How can a small protein grip a surface crowded with negative charge? The site considered here, on a septum formation-related domain-containing protein from Actinomycetes, mixes glutamates and aspartates with a few nonpolar side chains and exposed loop backbone. Any partner has to compete with water for those polar groups.

Target sequence: MSDGETNESAVVPCSEPHGYEVYHEFELADGEFPGSEAIQEEVLDKCVPEFGTFVGLAYEESSLDLTWYEPTQESWDSGNDRLVQCLVLDPAGDVEGSLEGAAR

Starting binder, a 73-residue minibinder: QNLSREEFLRRYNEIRKKYGIEGGPTFKSAEEAERFLNDMRELMPNWGVLDSKERKEAIKDFLDALEILKALQ

Computed backbone of the complex, before any changes:
């Protein structure tokens, strides 16, 4: 099993001082590992509306972007990991402080 | 499967024409909305090839269609 092959966070590298801000979290239902496609759909369904609430501007209208951390097959099986973290970022560069209410 | 941006956009535009949703999703039935969503799901693994604006538009169409499906059921 391969971390990140189907995880969109793998296309947006984390950098210092910071590249991402967690703005929402949720847990996937217990059971069989859903696979990255099913997880991606839940991310869109749950992270995208919460982006609008957090930033103050709908995702499709914002200059900001989102990504997420999700379980891998390995962390699911070995670590009982069910956590998805919705992340907001500014593709123009690093941000100091929070993007909450940035409305851009 | 890994699609190029050009191939992704070609397939996305075909889906939009197939369902007549170039001005935004509308559907005559829950069945039609569901077929649209399934076609879009085949593209979802490759949404990363799009630029930000393109990706946001495709995601909006998908989520709008999901809401329409819920309202029709």
């Amino acid at each position: 099993m391969s971390d990140g092959e189907t995880n969109e966070s793998a296309v947006v590298p984390c950098s210092e001082p910071h590249g991402y801000e967690v703005y929402h979290e949720f847990e996937l239902a217990d059971g069989e590992f859903p696979g990255s496609e099913a997880i991606q759909e839940e991310v869109l369904d749950k992270c995208v509306p919460e982006f609008g609430t957090f930033v103050g501007l709908a995702y499709e209208e914002s200059s900001l972007d989102l990504t997420w951390y999700e379980p891998t097959q390995e962390s699911w099986d070995s670590g009982n990991d069910r956590l998805v973290q919705c992340l907001v970022l500014d593709p123009a560069g690093d941000v100091e402080g929070s993007l909450e209410g940035a409305a851009r | 499967q890994n699609l190029s941006r050009e191939e992704f956009l070609r397939r996305y535009n075909e889906i939009r024409k197939k369902y007549g949703i170039e001005g935004g999703p509308t559907f005559k039935s829950a069945e039609e909305a569901e077929r649209f969503l399934n076609d879009m799901r085949e593209l979802m693994p490759n949404w990363g090839v799009l630029d930000s604006k393109e990706r946001k538009e495709a995601i909006k169409d998908f989520l709008d269609a999901l809401e329409i499906l819920k309202a029709l059921q």

All structures here are computed, and every verdict on binding comes from a prediction about the interface, not from a measurement. Each mutant is made from, and compared with, the current lead, initially the starting binder.

## Y19H

What happens when the binder's first helix takes the mutation Y19H, at a tyrosine with no steady target contact? The mutant ranks better and becomes the current lead. Histidine makes no steady contact either, and binder E67 now lies near the like-charged target D45, so the contacts do not explain the gain.

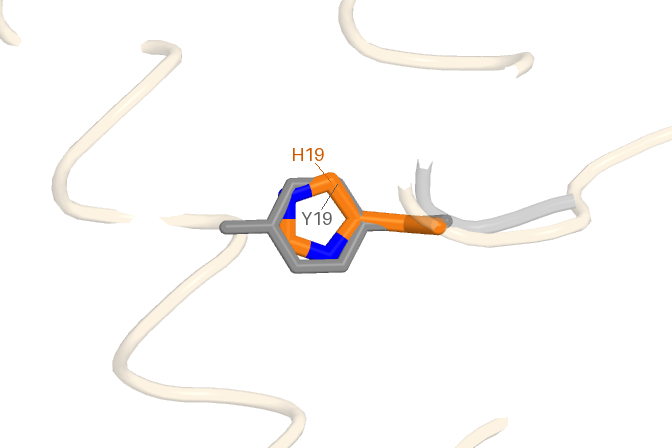
Y19H, with the old side chain gray and the new one orange; target residues, blue in these close-ups, are too distant to appear. In every panel, a dashed line is a polar contact in that particular model; a bond that most other predictions lack is treated as absent in the text.

## L66K

Binder L66, in the third helix, only grazes target E41 and D45. How does L66K fare? Predicted affinity increases, and the mutation is kept. Lysine forms salt bridges with both acids, probably a better match for them than leucine. Binder K70 loses its bridge to D45, and binder E67 no longer sits close to that acid.

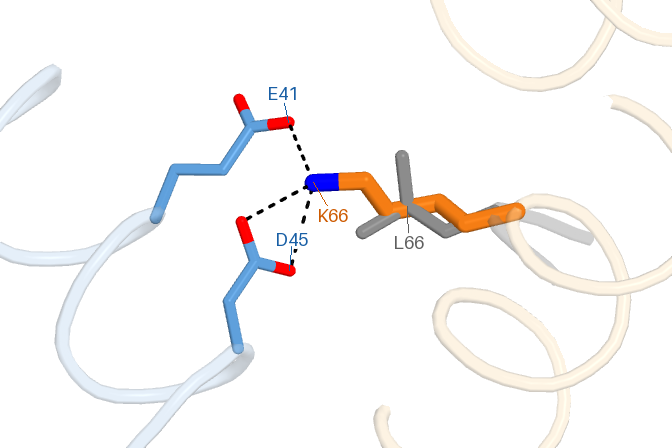
L66K beside target E41 and D45.

## K66Y

What if K66Y puts an aromatic ring in place of that doubly bridged lysine? The calculation strongly disfavors it, so lysine stays. Tyrosine rests against target D45 but bridges neither acid. Binder K70 regains its bridge to D45, apparently too little compensation for the charge lost at 66.

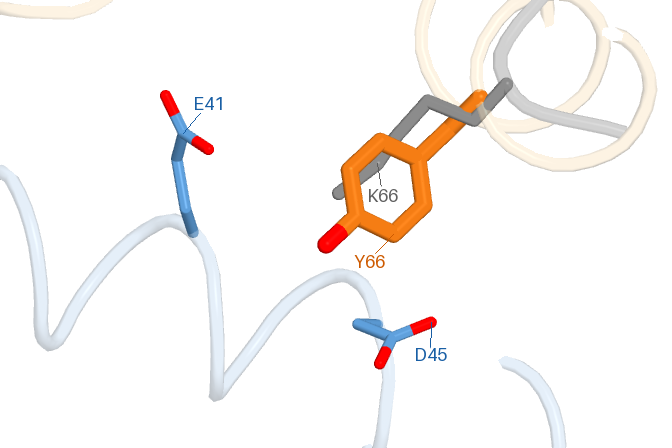
K66Y with target E41 and D45.

## F62Y

Binder F62, also in the third helix, lies against target E41 and L44. What does the added hydroxyl of F62Y do? This mutant ranks far worse and is dropped. Tyrosine keeps both contacts and hydrogen-bonds to E41, while binder W47 gains contacts with target Q40 and W68. The contacts offer no clear explanation, though partly burying a hydroxyl may cost more than its bond repays.

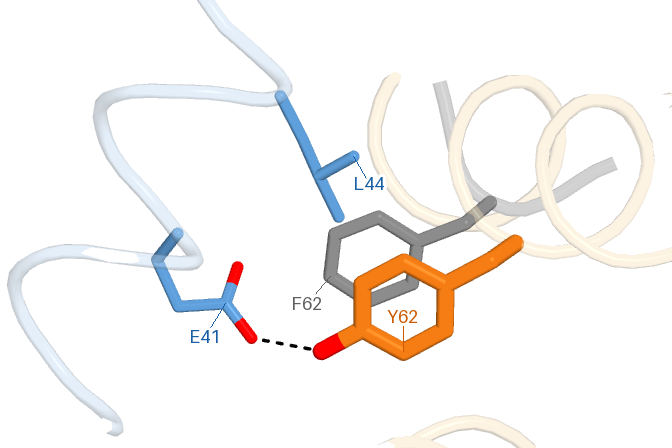
F62Y next to target E41 and L44.

## P45L

How does P45L affect the binder loop where proline meets target E37? Predicted affinity falls sharply, and proline is retained. Leucine touches target S36 as well as E37, and binder W47 reaches target W68. Since contacts are added, the loss may instead come from giving up proline's restraint on the loop.

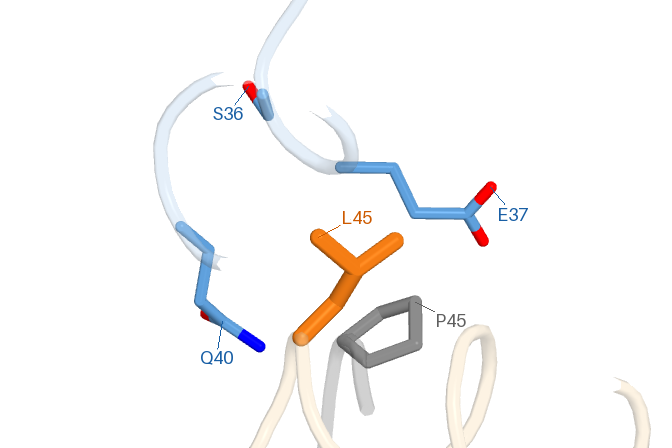
P45L near target S36, E37 and Q40.

## K56M

Binder K56, in the third helix, hydrogen-bonds to the backbone of target Y59, S62 and L64 and leans on Y59 and E60. What follows from K56M? It underperforms badly in silico and is discarded. The mutant cannot be placed on the target reliably. Methionine has similar reach but no ammonium group to offer backbone carbonyls, suggesting that those bonds anchor the binder.

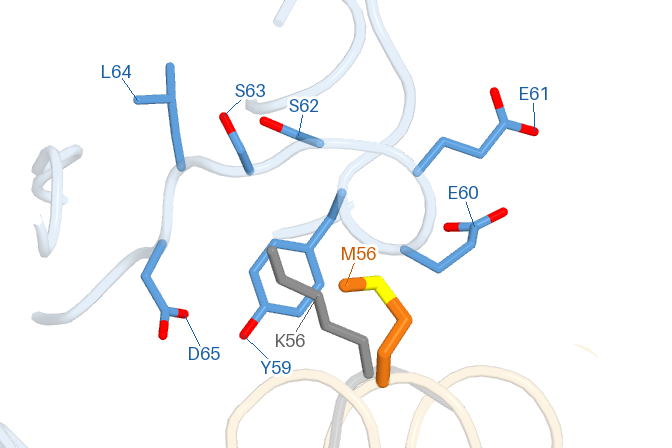
K56M laid onto the earlier design's pose, beside target residues Y59 through D65.

## M44E

In the second helix, binder M44 contacts target Q40 and E41 and makes a backbone hydrogen bond to Q40. What is the effect of M44E? Predicted affinity is lower, leaving the current lead unchanged. The hydrogen bond survives, but the new carboxylate sits near target E41 and probably repels it.

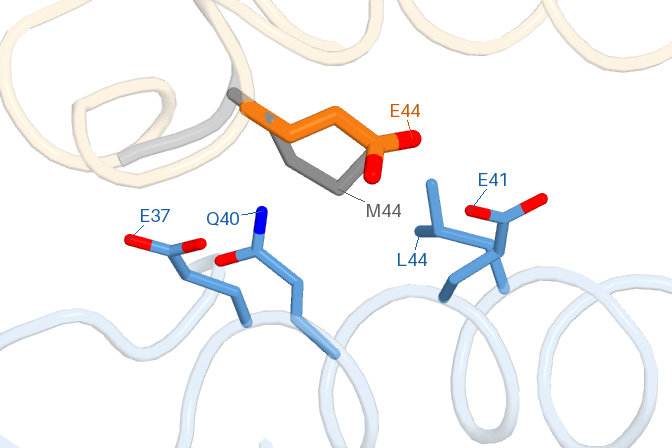
M44E among target E37, Q40, E41 and L44.

## W47I

The binder's loop residue W47 rests on target L44. How does the smaller side chain of W47I compare? The calculation favors it, and this mutant takes over as the current lead. Isoleucine only brushes target V11 and Q40, so added contact is an unlikely cause. Perhaps less bulk lets neighboring side chains settle more comfortably.

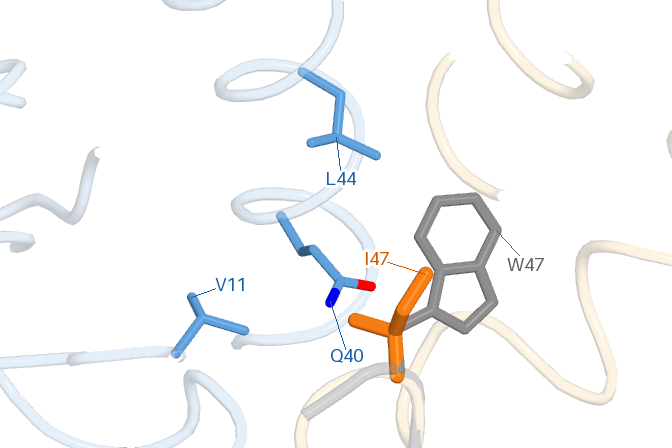
W47I with target V11, Q40 and L44.

## L63I

Binder L63, in the third helix, covers target L44 and V48. What comes of swapping it for its isomer in L63I? The mutant ranks worse, so leucine remains. Isoleucine keeps V48 but loses L44, probably because branching nearer the backbone fits this nonpolar patch less well.

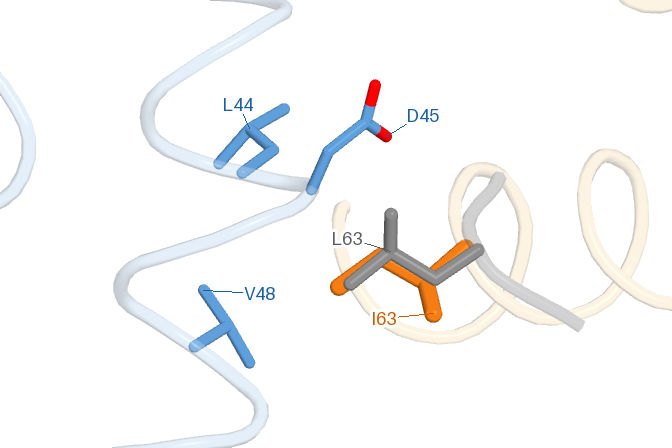
L63I facing target L44, D45 and V48.

## K60L

Binder K60 lies along target E60 without a salt bridge. What does K60L change? Predicted affinity is about the same, and the mutation is not adopted. Leucine also touches E60, suggesting that the charge here is dispensable. The pose shifts and trades contacts: hydrogen bonds from binder M44 to target Q40 and binder K56 to target L64 disappear, while binder R55 gains one to the backbone of target L66.

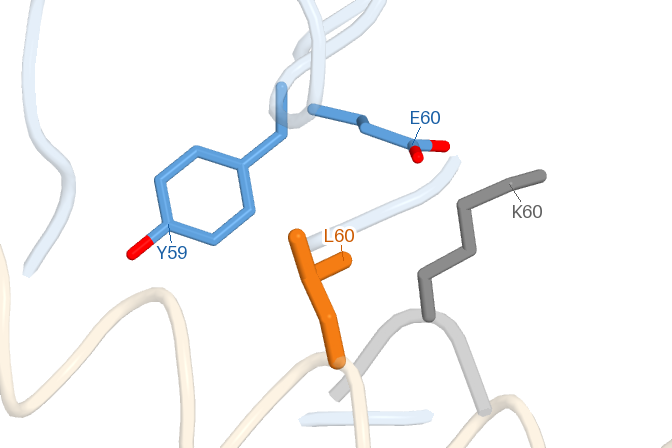
K60L alongside target Y59 and E60.

## R55E

Binder R55, in the third helix, touches target V11 and forms a salt bridge with target D65. How does the charge reversal R55E rank? Far worse, and arginine is kept. The pose shifts and glutamate finds no steady partner, consistent with a lost bridge and possible repulsion from D65.

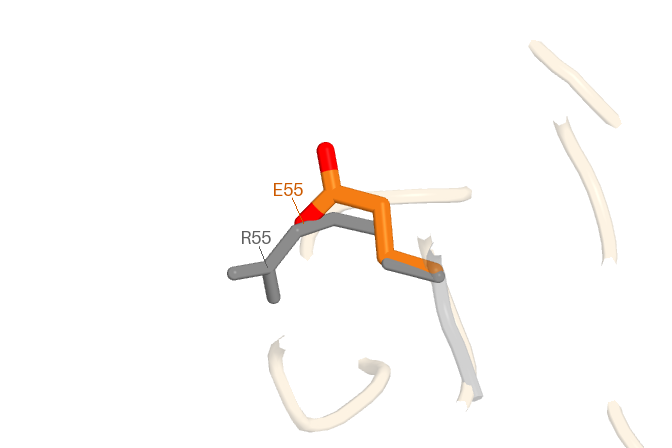
R55E, with the old binder laid onto the new pose and no target residue near enough to draw.

## Q1H

What about Q1H, at the binder's N-terminus, where glutamine has no lasting target contact? The ranking is essentially unchanged, and the current lead stands. Histidine also lacks a steady partner, so this position probably contributes little.

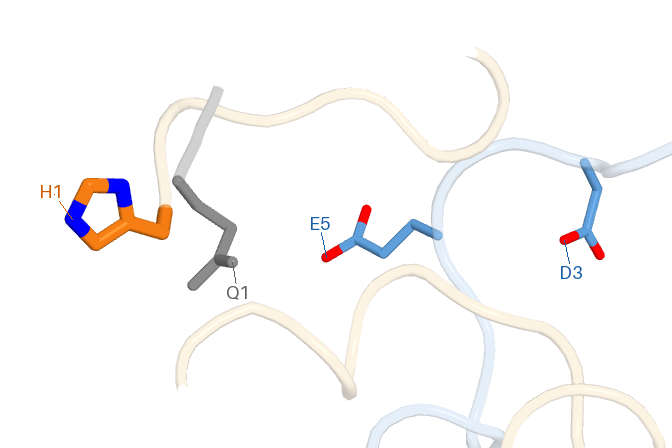
Q1H with target D3 and E5.

## L63E

What does L63E do where the binder's leucine meets target L44 and V48? Predicted affinity decreases steeply, and the mutant is set aside. Glutamate barely reaches target E60 in a shifted pose. Despite new contacts from binder residues 44 to 46, the salt bridges of binder R41 and R55 are lost, as is the M44 hydrogen bond. A carboxylate seems ill suited to a nonpolar patch bordered by acids.

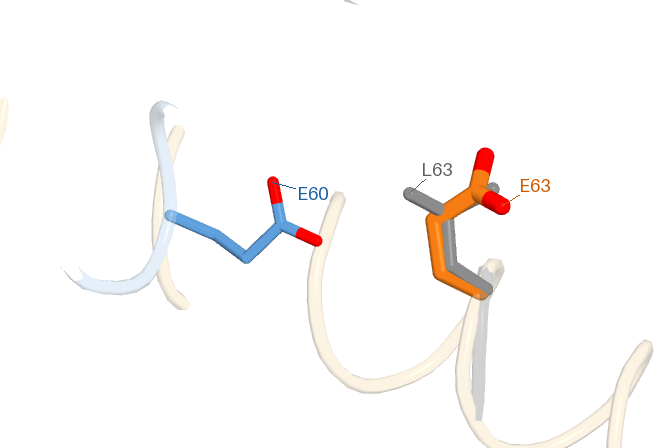
L63E and target E60, with the old binder laid onto the new pose.

## K56D

In the current lead, binder K56 bonds to the backbone of target S62 and L64 and contacts Y59 and E60. How does K56D perform? It is heavily disfavored by the calculation and is not carried forward. No trustworthy binding geometry emerges. Like methionine, aspartate cannot donate the lysine's hydrogen bonds, and it is also short and negative.

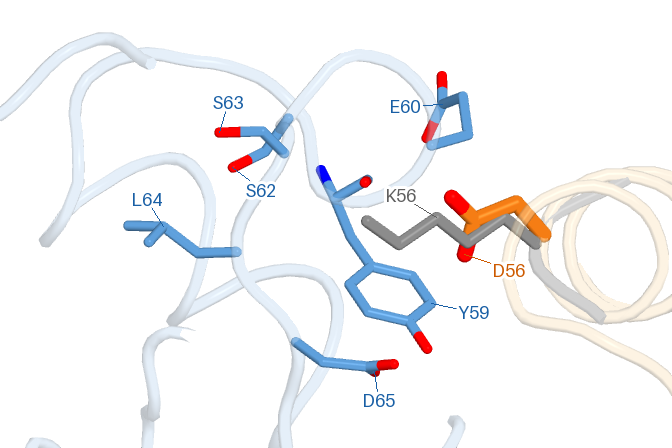
K56D laid onto the earlier design's pose, near target Y59, E60 and S62 through D65.

## R55N

What happens when R55N puts a neutral amide in place of the binder arginine that engages target V11 and D65? Predicted affinity is much lower, so arginine stays. The binder adopts a different pose, with no steady contact from asparagine. Together with R55E, this suggests that avoiding repulsion is not enough: the position seems to need arginine's reach and positive charge.

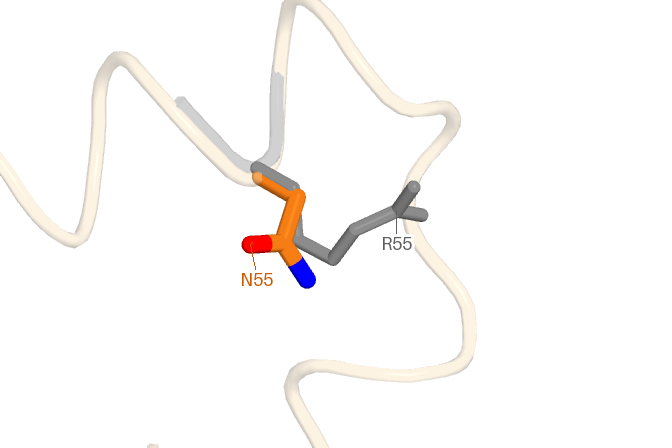
R55N, with the old binder laid onto the new pose and no target residue within drawing range.

## R41Q

Binder R41, in the second helix, forms a salt bridge with target E41. Where does R41Q leave the design? It underperforms by a wide margin in silico and is dropped. Glutamine still hydrogen-bonds to E41, but binder F62 loses contact with that residue. A neutral bond appears to be a poor substitute for the ion pair.

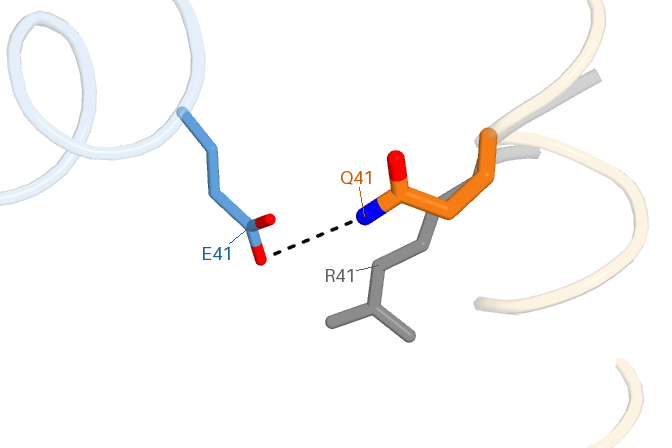
R41Q opposite target E41.

## What this target wants

The best design carries Y19H, L66K and W47I. It ranks far better than the start, and its interface is predicted with confidence.

Final sequence: QNLSREEFLRRYNEIRKKHGIEGGPTFKSAEEAERFLNDMRELMPNIGVLDSKERKEAIKDFLDAKEILKALQ

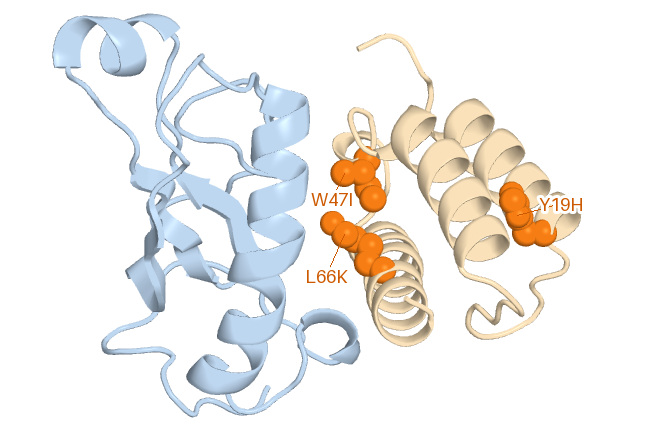
The final complex, with the target pale blue, the binder pale orange and the side chains that differ from the start as orange spheres.

The predictions favor long, positive side chains at specific binder positions: R41 for target E41, R55 for target D65, K66 for target E41 and D45, and K56 for the target's loop backbone at S62 and L64. Between these, they favor a closely fitted nonpolar center, with binder F62 on target L44 and binder L63 on target L44 and V48. Binder I59 also contacts target L44 and Y59, though it is untested.

In the binder's loop, the calculation prefers proline at 45 and isoleucine over tryptophan at 47. Histidine at 19 is favored for unclear reasons, while binder positions 1 and 60 tolerate the substitutions tried. The predictions argue against neutralizing the four positive anchors, placing acids at binder positions 44, 55, 56 or 63, adding a hydroxyl at 62 or moving the branch at 63, even when a mutation brings extra contacts.